# Nanobody swaps against a YbaB/EbfC family protein

The target is a YbaB/EbfC family nucleoid-associated protein from Saccharopolyspora indica.

Target sequence: MNADLPEMTDLLQRMQHQQAEIDRIRRDIDSSLVSGCSRDNEVTATVRGTGRFTEIAIDPEALRRYDARDIGEMVAEAANDALEQLAKTAEQRLTPVLGELG

Starting nanobody, numbered sequentially along the chain: QVQLVESGGGLVQAGDSLRLACAASGITNRILEMGWFRQAPGKEREYIARINLRDGSTYYADSVKGRYTISRDNAKNTAYLQMNSLKPEDTANYYCAAGIVVFEDGRERDYDYWGQGTQVTVSS

Structure prediction before any mutation:
Amino acid sequence: MNADLPEMTDLLQRMQHQQAEIDRIRRDIDSSLVSGCSRDNEVTATVRGTGRFTEIAIDPEALRRYDARDIGEMVAEAANDALEQLAKTAEQRLTPVLGELG
Amino acid sequence: QVQLVESGGGLVQAGDSLRLACAASGITNRILEMGWFRQAPGKEREYIARINLRDGSTYYADSVKGRYTISRDNAKNTAYLQMNSLKPEDTANYYCAAGIVVFEDGRERDYDYWGQGTQVTVSS
Repeated sequence: MNADLPEMTDLLQRMQHQQAEIDRIRRDIDSSLVSGCSRDNEVTATVRGTGRFTEIAIDPEALRRYDARDIGEMVAEAANDALEQLAKTAEQRLTPVLGELG
Repeated sequence: QVQLVESGGGLVQAGDSLRLACAASGITNRILEMGWFRQAPGKEREYIARINLRDGSTYYADSVKGRYTISRDNAKNTAYLQMNSLKPEDTANYYCAAGIVVFEDGRERDYDYWGQGTQVTVSS
């Protein structure tokens, strides 16, 4: 800690800015909505960044074609895809800021 | 997946109006937001408008606010950009984009799907 006072002040301001940026990104992610779908695209799932699902949408044609177990598997696929997209979004938003911290 | 096709571009005179359309096809039920960007020759691409497909909320860049209106027709999976009082500086290639992520505050958008663009040229 042999930096003169102006260099130390600048470091503290950068750290405060970086912490504020991390906090902003976390709030943005928590309030975001992310969509995922099943492999056949007949089921979609929407998840909030907190991990709470707000909607599962099933194509009515799928309800006529598939039994309940198949629909349940498609719902799981859509939900897992939405969670994967949420994780990618969080990583993409946070990685640049965390890389600055070193 | 999702395909976006823009239409409605062309050559107009300053003061004219023009309506762009962006038709989405494919797996459109996962799209949460649609937006418009433009890129003038020699400039960086500019984010100019978006519409949240779930609640209808909109955003406009200051450069077009009051002159442009974004709207949607969910039944046709189409977003529209009504451009009024066009100026020569509005000359650009206009791109439609669609996203599967929506941030509540409406700031920066990284969109997952992009159209090929439609040229708008405004002569004085």

All structures and outcomes here are computed predictions, not measurements of binding.

## V102→D

In the starting nanobody, the first reference, CDR3 residue V102 forms a backbone-to-backbone hydrogen bond with target L33. With aspartate there, the candidate ranks worse. D102 keeps that bond, adds another to the same backbone and packs against L33. The contacts do not explain the decline, though a charge beside leucine may be costly to desolvate.

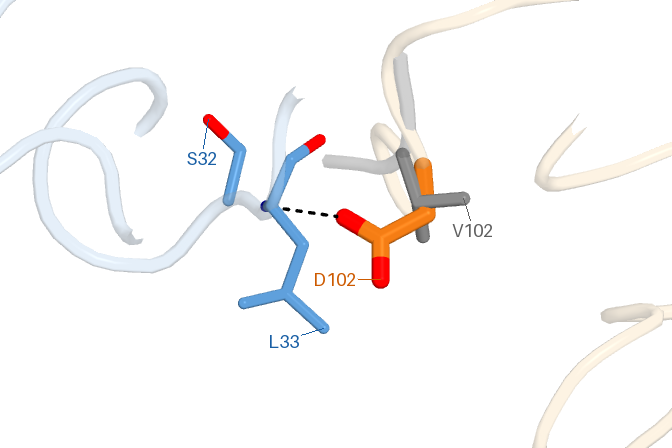
V102→D near target S32 and L33, with the old side chain gray, the new one orange and target residues blue. Here and below, any dashes link polar atoms that lie close in one sampled model; some don't hold up in repeat predictions, and the text doesn't count them.

## L32→F and V102→M

L32 in CDR1 rests against target L33, V34, S35 and T46, while V102 pairs with the target backbone. The predicted effect of swapping both is negative. No reliable pose emerges; the larger side chains may crowd the strand, but neither can be blamed individually.

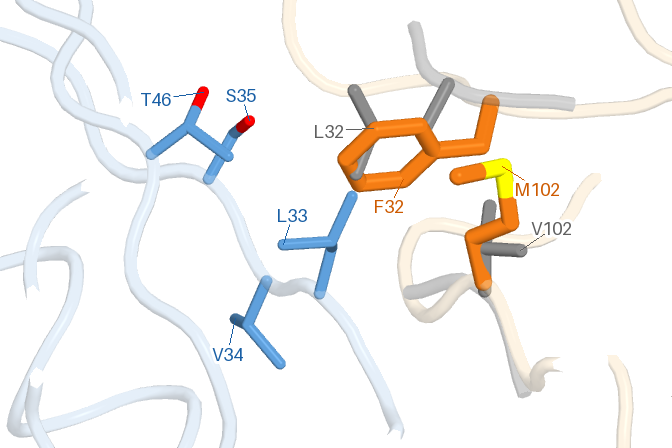
L32→F and V102→M beside target L33, V34, S35 and T46.

## I100→D, V101→L and D105→G

In CDR3, I100 bonds to the backbone of target S35 and touches Q85, V101 contacts target V34, and D105 lies near the like-charged target D28. This candidate ranks far worse and cannot be placed confidently. Disturbed nonpolar packing along the strand is one possible cause.

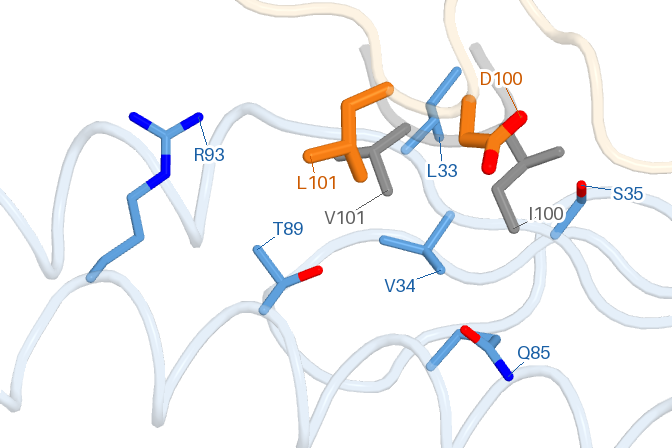
I100→D and V101→L near target V34, S35 and Q85.

## N29→K and D112→N

N29 in CDR1 touches target T44, whereas D112 in CDR3 has no stable contact. Predicted affinity rises, and both swaps enter the reference. K29 forms a salt bridge with target D59, and both it and nanobody T28 make backbone hydrogen bonds with target N41. These links may help, as may removing the charge at 112.

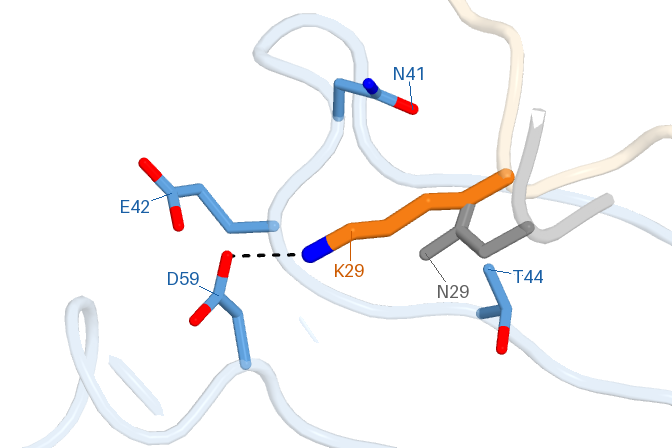
N29→K with target N41, E42, T44 and D59.

## R30→L, F103→L and R107→L

R30 in CDR1 makes a backbone hydrogen bond with target S35, touches C37 and forms a salt bridge with D81. In CDR3, F103 lies against target D28, S32 and R93, while R107 has no lasting partner. The candidate outperforms the reference in silico and replaces it.

L30 gives up the salt bridge but keeps the hydrogen bond and packs across target S35, G36, C37 and T44. L103 additionally reaches target I29, and L107 meets target R93. Broader packing plausibly outweighs the lost bridge and lost bonds to target N41, although the swaps share the credit.

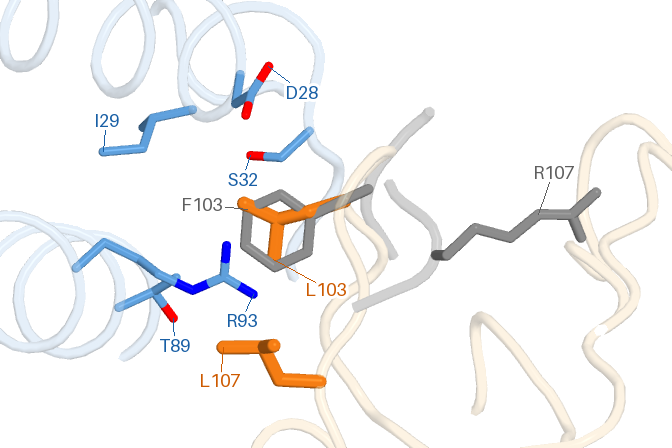
F103→L and R107→L among target D28, I29, S32, T89 and R93.

## L107→D

The newly installed L107 packs against target R93. Aspartate here has a positive predicted effect and is carried forward. D107 forms a salt bridge with R93, and nanobody R109 now settles against target Q92 and R93. An acid appears to suit this exposed helical arginine better than a nonpolar neighbor does.

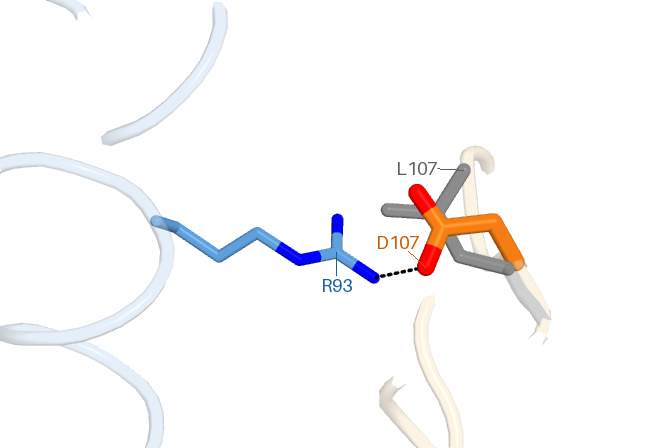
L107→D beside target R93.

## L30→R and R109→E

L30 covers target S35 through C37, and R109 in CDR3 leans on target Q92 and R93 despite sharing the latter's charge. With both swapped, predicted affinity falls sharply. R30 regains target D81 but packs only against C37, and E109 finds no steady partner. Nanobody R54 and V102 also stop packing on target L33, suggesting a loosened fit along the strand.

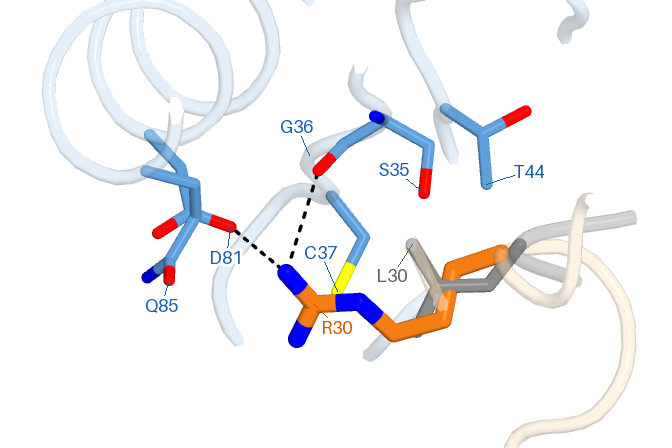
L30→R near target S35, G36, C37 and D81.

## R109→E

Here the only residue swapped is R109, which rests on target Q92 and R93. The candidate ranks worse. Although glutamate complements R93 in charge, it makes no stable contact, and the bridge from nanobody D107 disappears. Arginine's packing may hold the loop in position. The milder decline also suggests that L30→R added to the preceding loss.

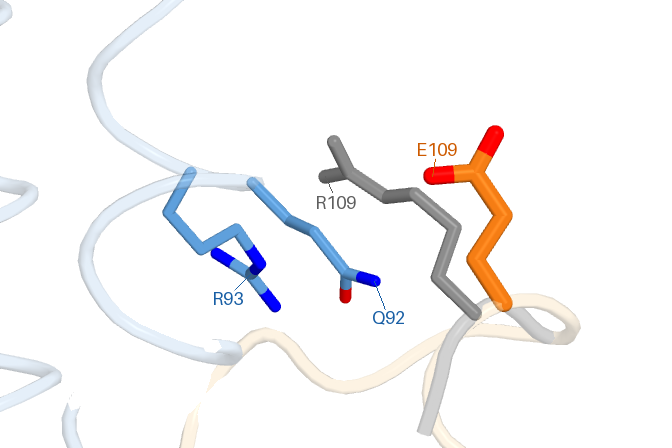
R109→E beside target Q92 and R93.

## L53→V and R109→E

L53 in CDR2 has no persistent target contact, while R109 packs on the helix at target Q92 and R93. Predicted affinity is much lower, a greater loss than with R109→E alone. Neither new residue engages the target, and neighboring R54 loses its packing on target L33. L53 may therefore support the interface indirectly.

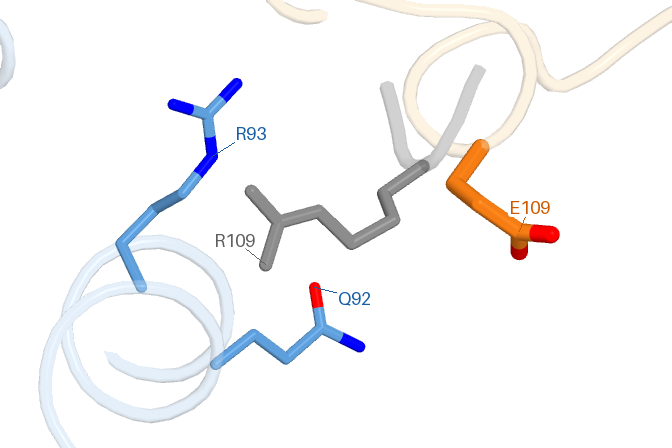
R109→E with target Q92 and R93.

## L32→T

L32 spans target L33, V34, S35 and T46. With threonine in its place, the candidate underperforms in silico. T32 only grazes L33, and nanobody I100 loses one hydrogen bond to target S35, although R54 gains one. The shorter, more polar side chain probably leaves this patch poorly covered.

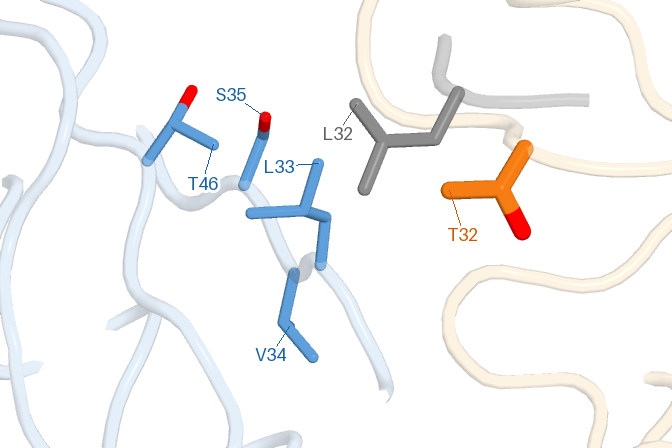
L32→T facing target L33, V34, S35 and T46.

## K29→N

In the current reference, K29 merely brushes target T44. Restoring asparagine leaves predicted affinity essentially unchanged, and the reference keeps lysine. N29 packs on T44. Whatever lysine contributed earlier, it seems dispensable in this setting.

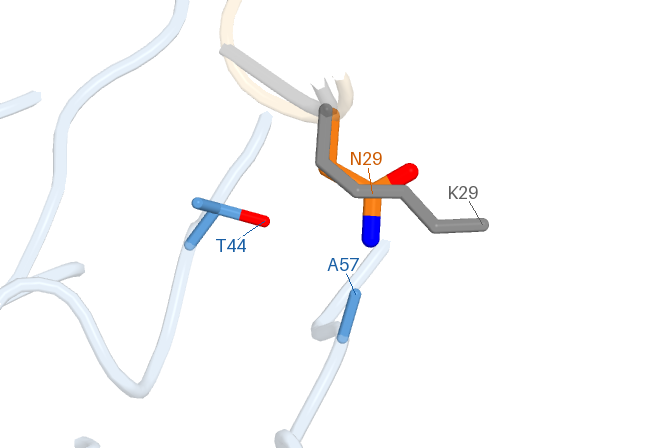
K29→N near target T44 and A57.

## R54→K, E104→D and D107→E

R54 in CDR2 touches target L33 and forms a salt bridge with E55. In CDR3, E104 makes a backbone hydrogen bond with target D28, and D107 pairs with target R93. The predicted effect is about neutral, so the reference stands. Each swap preserves charge and these interactions survive, suggesting some tolerance of side-chain length.

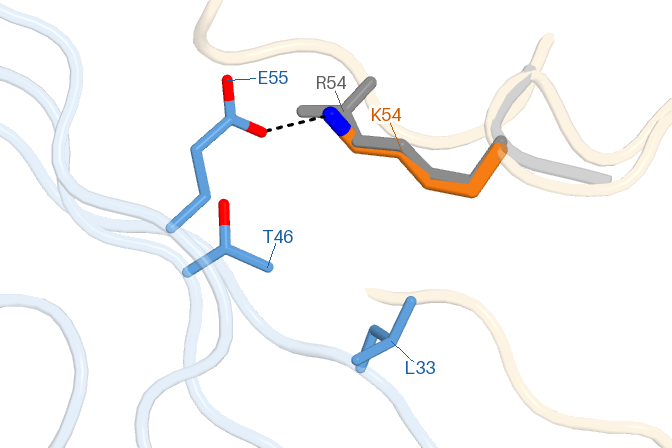
R54→K with target L33, T46 and E55.

## L30→R and D107→G

L30 packs along target S35 through C37, and D107 bridges to target R93. This pair of swaps ranks far worse. R30 again trades packing for target D81, G107 loses contact, and nanobody links to target L33 and S35 thin out. Both the poorer strand fit and the missing acid probably contribute.

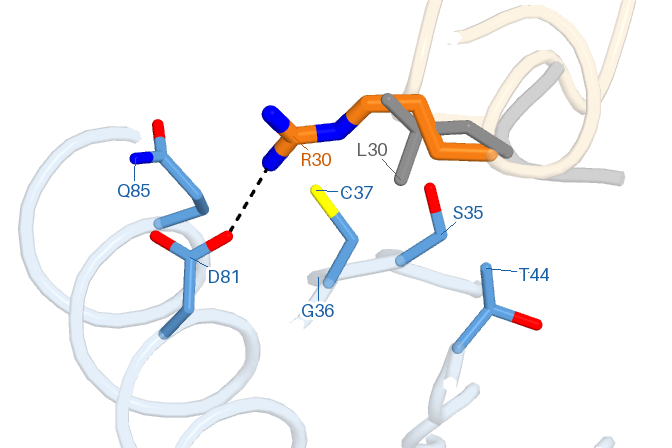
L30→R beside target S35, G36, C37 and D81.

## L32→I, I100→S and E104→H

L32 covers target L33 through S35 and T46, I100 bonds to target S35 and packs on Q85, and E104 bonds to target D28. Predicted affinity drops steeply. I32 misses T46, while S100 retains only its backbone pairing with S35. H104 bonds to target S31, but nanobody D105 loses a salt bridge with target R24. Reduced packing is a likely cause, though no swap is isolated.

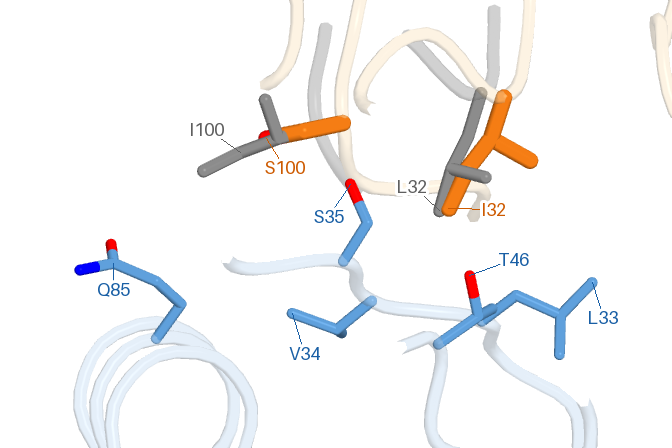
L32→I and I100→S near target L33, S35, T46 and Q85.

## L32→Q, I100→G and L103→V

L32 and I100 lie along the target strand around S35, and L103 nestles among target D28, I29, S32 and R93. The candidate underperforms by a wide margin in silico, with no dependable pose. All three swaps remove nonpolar surface, which may leave too little to anchor the loops.

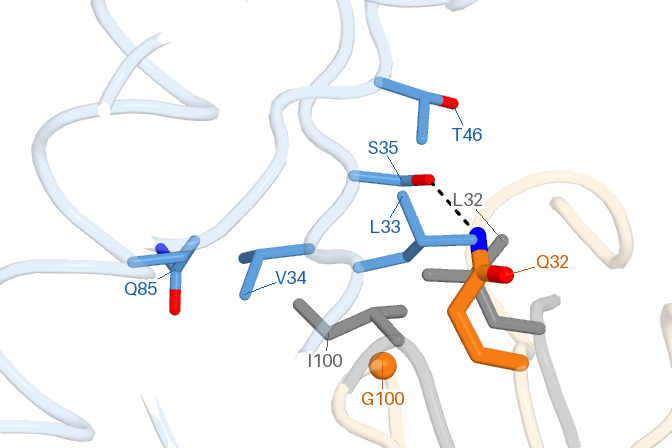
L32→Q and I100→G near target L33, S35, T46 and Q85.

## I100→Y, V101→Y and R109→W

I100 contacts target S35 and Q85, V101 touches target V34, and R109 rests on target Q92 and R93. The predicted effect of three aromatic replacements is strongly negative, and the binding pose is uncertain. The rings may be too bulky to let CDR3 pair with the target strand.

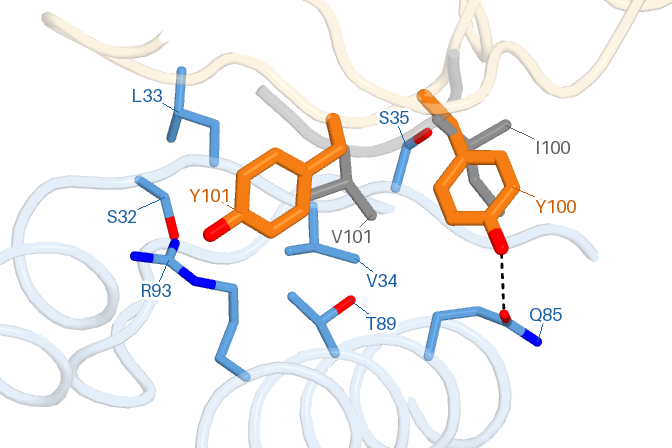
I100→Y and V101→Y near target V34, S35, Q85 and T89.

## R109→K

R109 packs against target Q92 and R93. Lysine keeps its charge, and predicted affinity is lower. K109 has no steady contact, and nanobody D107 again loses its bridge to target R93. Since lysine and glutamate both fall short, arginine's flat guanidinium group may matter more than charge alone.

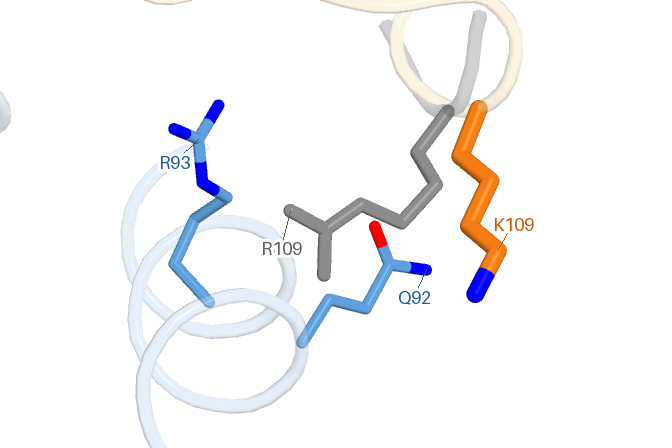
R109→K beside target Q92 and R93.

## The final design and what the target favors

The best design is the reference reached with L107→D. It carries N29→K, R30→L, F103→L, R107→D and D112→N relative to the start, ranks far better, and has a confidently predicted interface.

Final sequence: QVQLVESGGGLVQAGDSLRLACAASGITKLILEMGWFRQAPGKEREYIARINLRDGSTYYADSVKGRYTISRDNAKNTAYLQMNSLKPEDTANYYCAAGIVVLEDGDERDYNYWGQGTQVTVSS

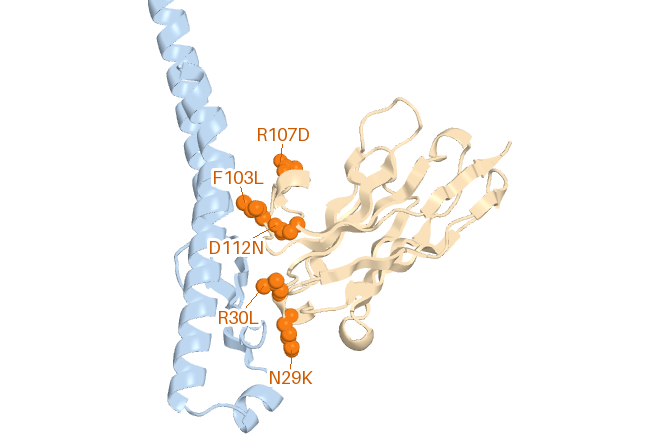
The final complex, with the target pale blue, the nanobody pale orange and side chains that differ from the start as orange spheres.

The predictions favor a nanobody that hydrogen-bonds to the target strand at L33 and S35 and surrounds it with medium-sized aliphatic side chains. Nanobody I100 and V102 supply the backbone pairing, while L30, L32 and V101 provide packing. L103 extends this surface to target I29, although its benefit is never isolated.

Around this core, the predictions favor an acid at nanobody position 107 for target R93 and arginine specifically at 109. A basic residue at 54 maintains the bridge to target E55, while position 29 accepts lysine or asparagine.

Swaps to avoid include arginine at 30, threonine at 32, aspartate at 102, and lysine or glutamate at 109. Shortening L53, or making 32 and 100 much smaller, larger or more polar, also looks unfavorable, though most of that evidence comes from combined swaps. In these models, a salt bridge appears most useful when it leaves the packing intact.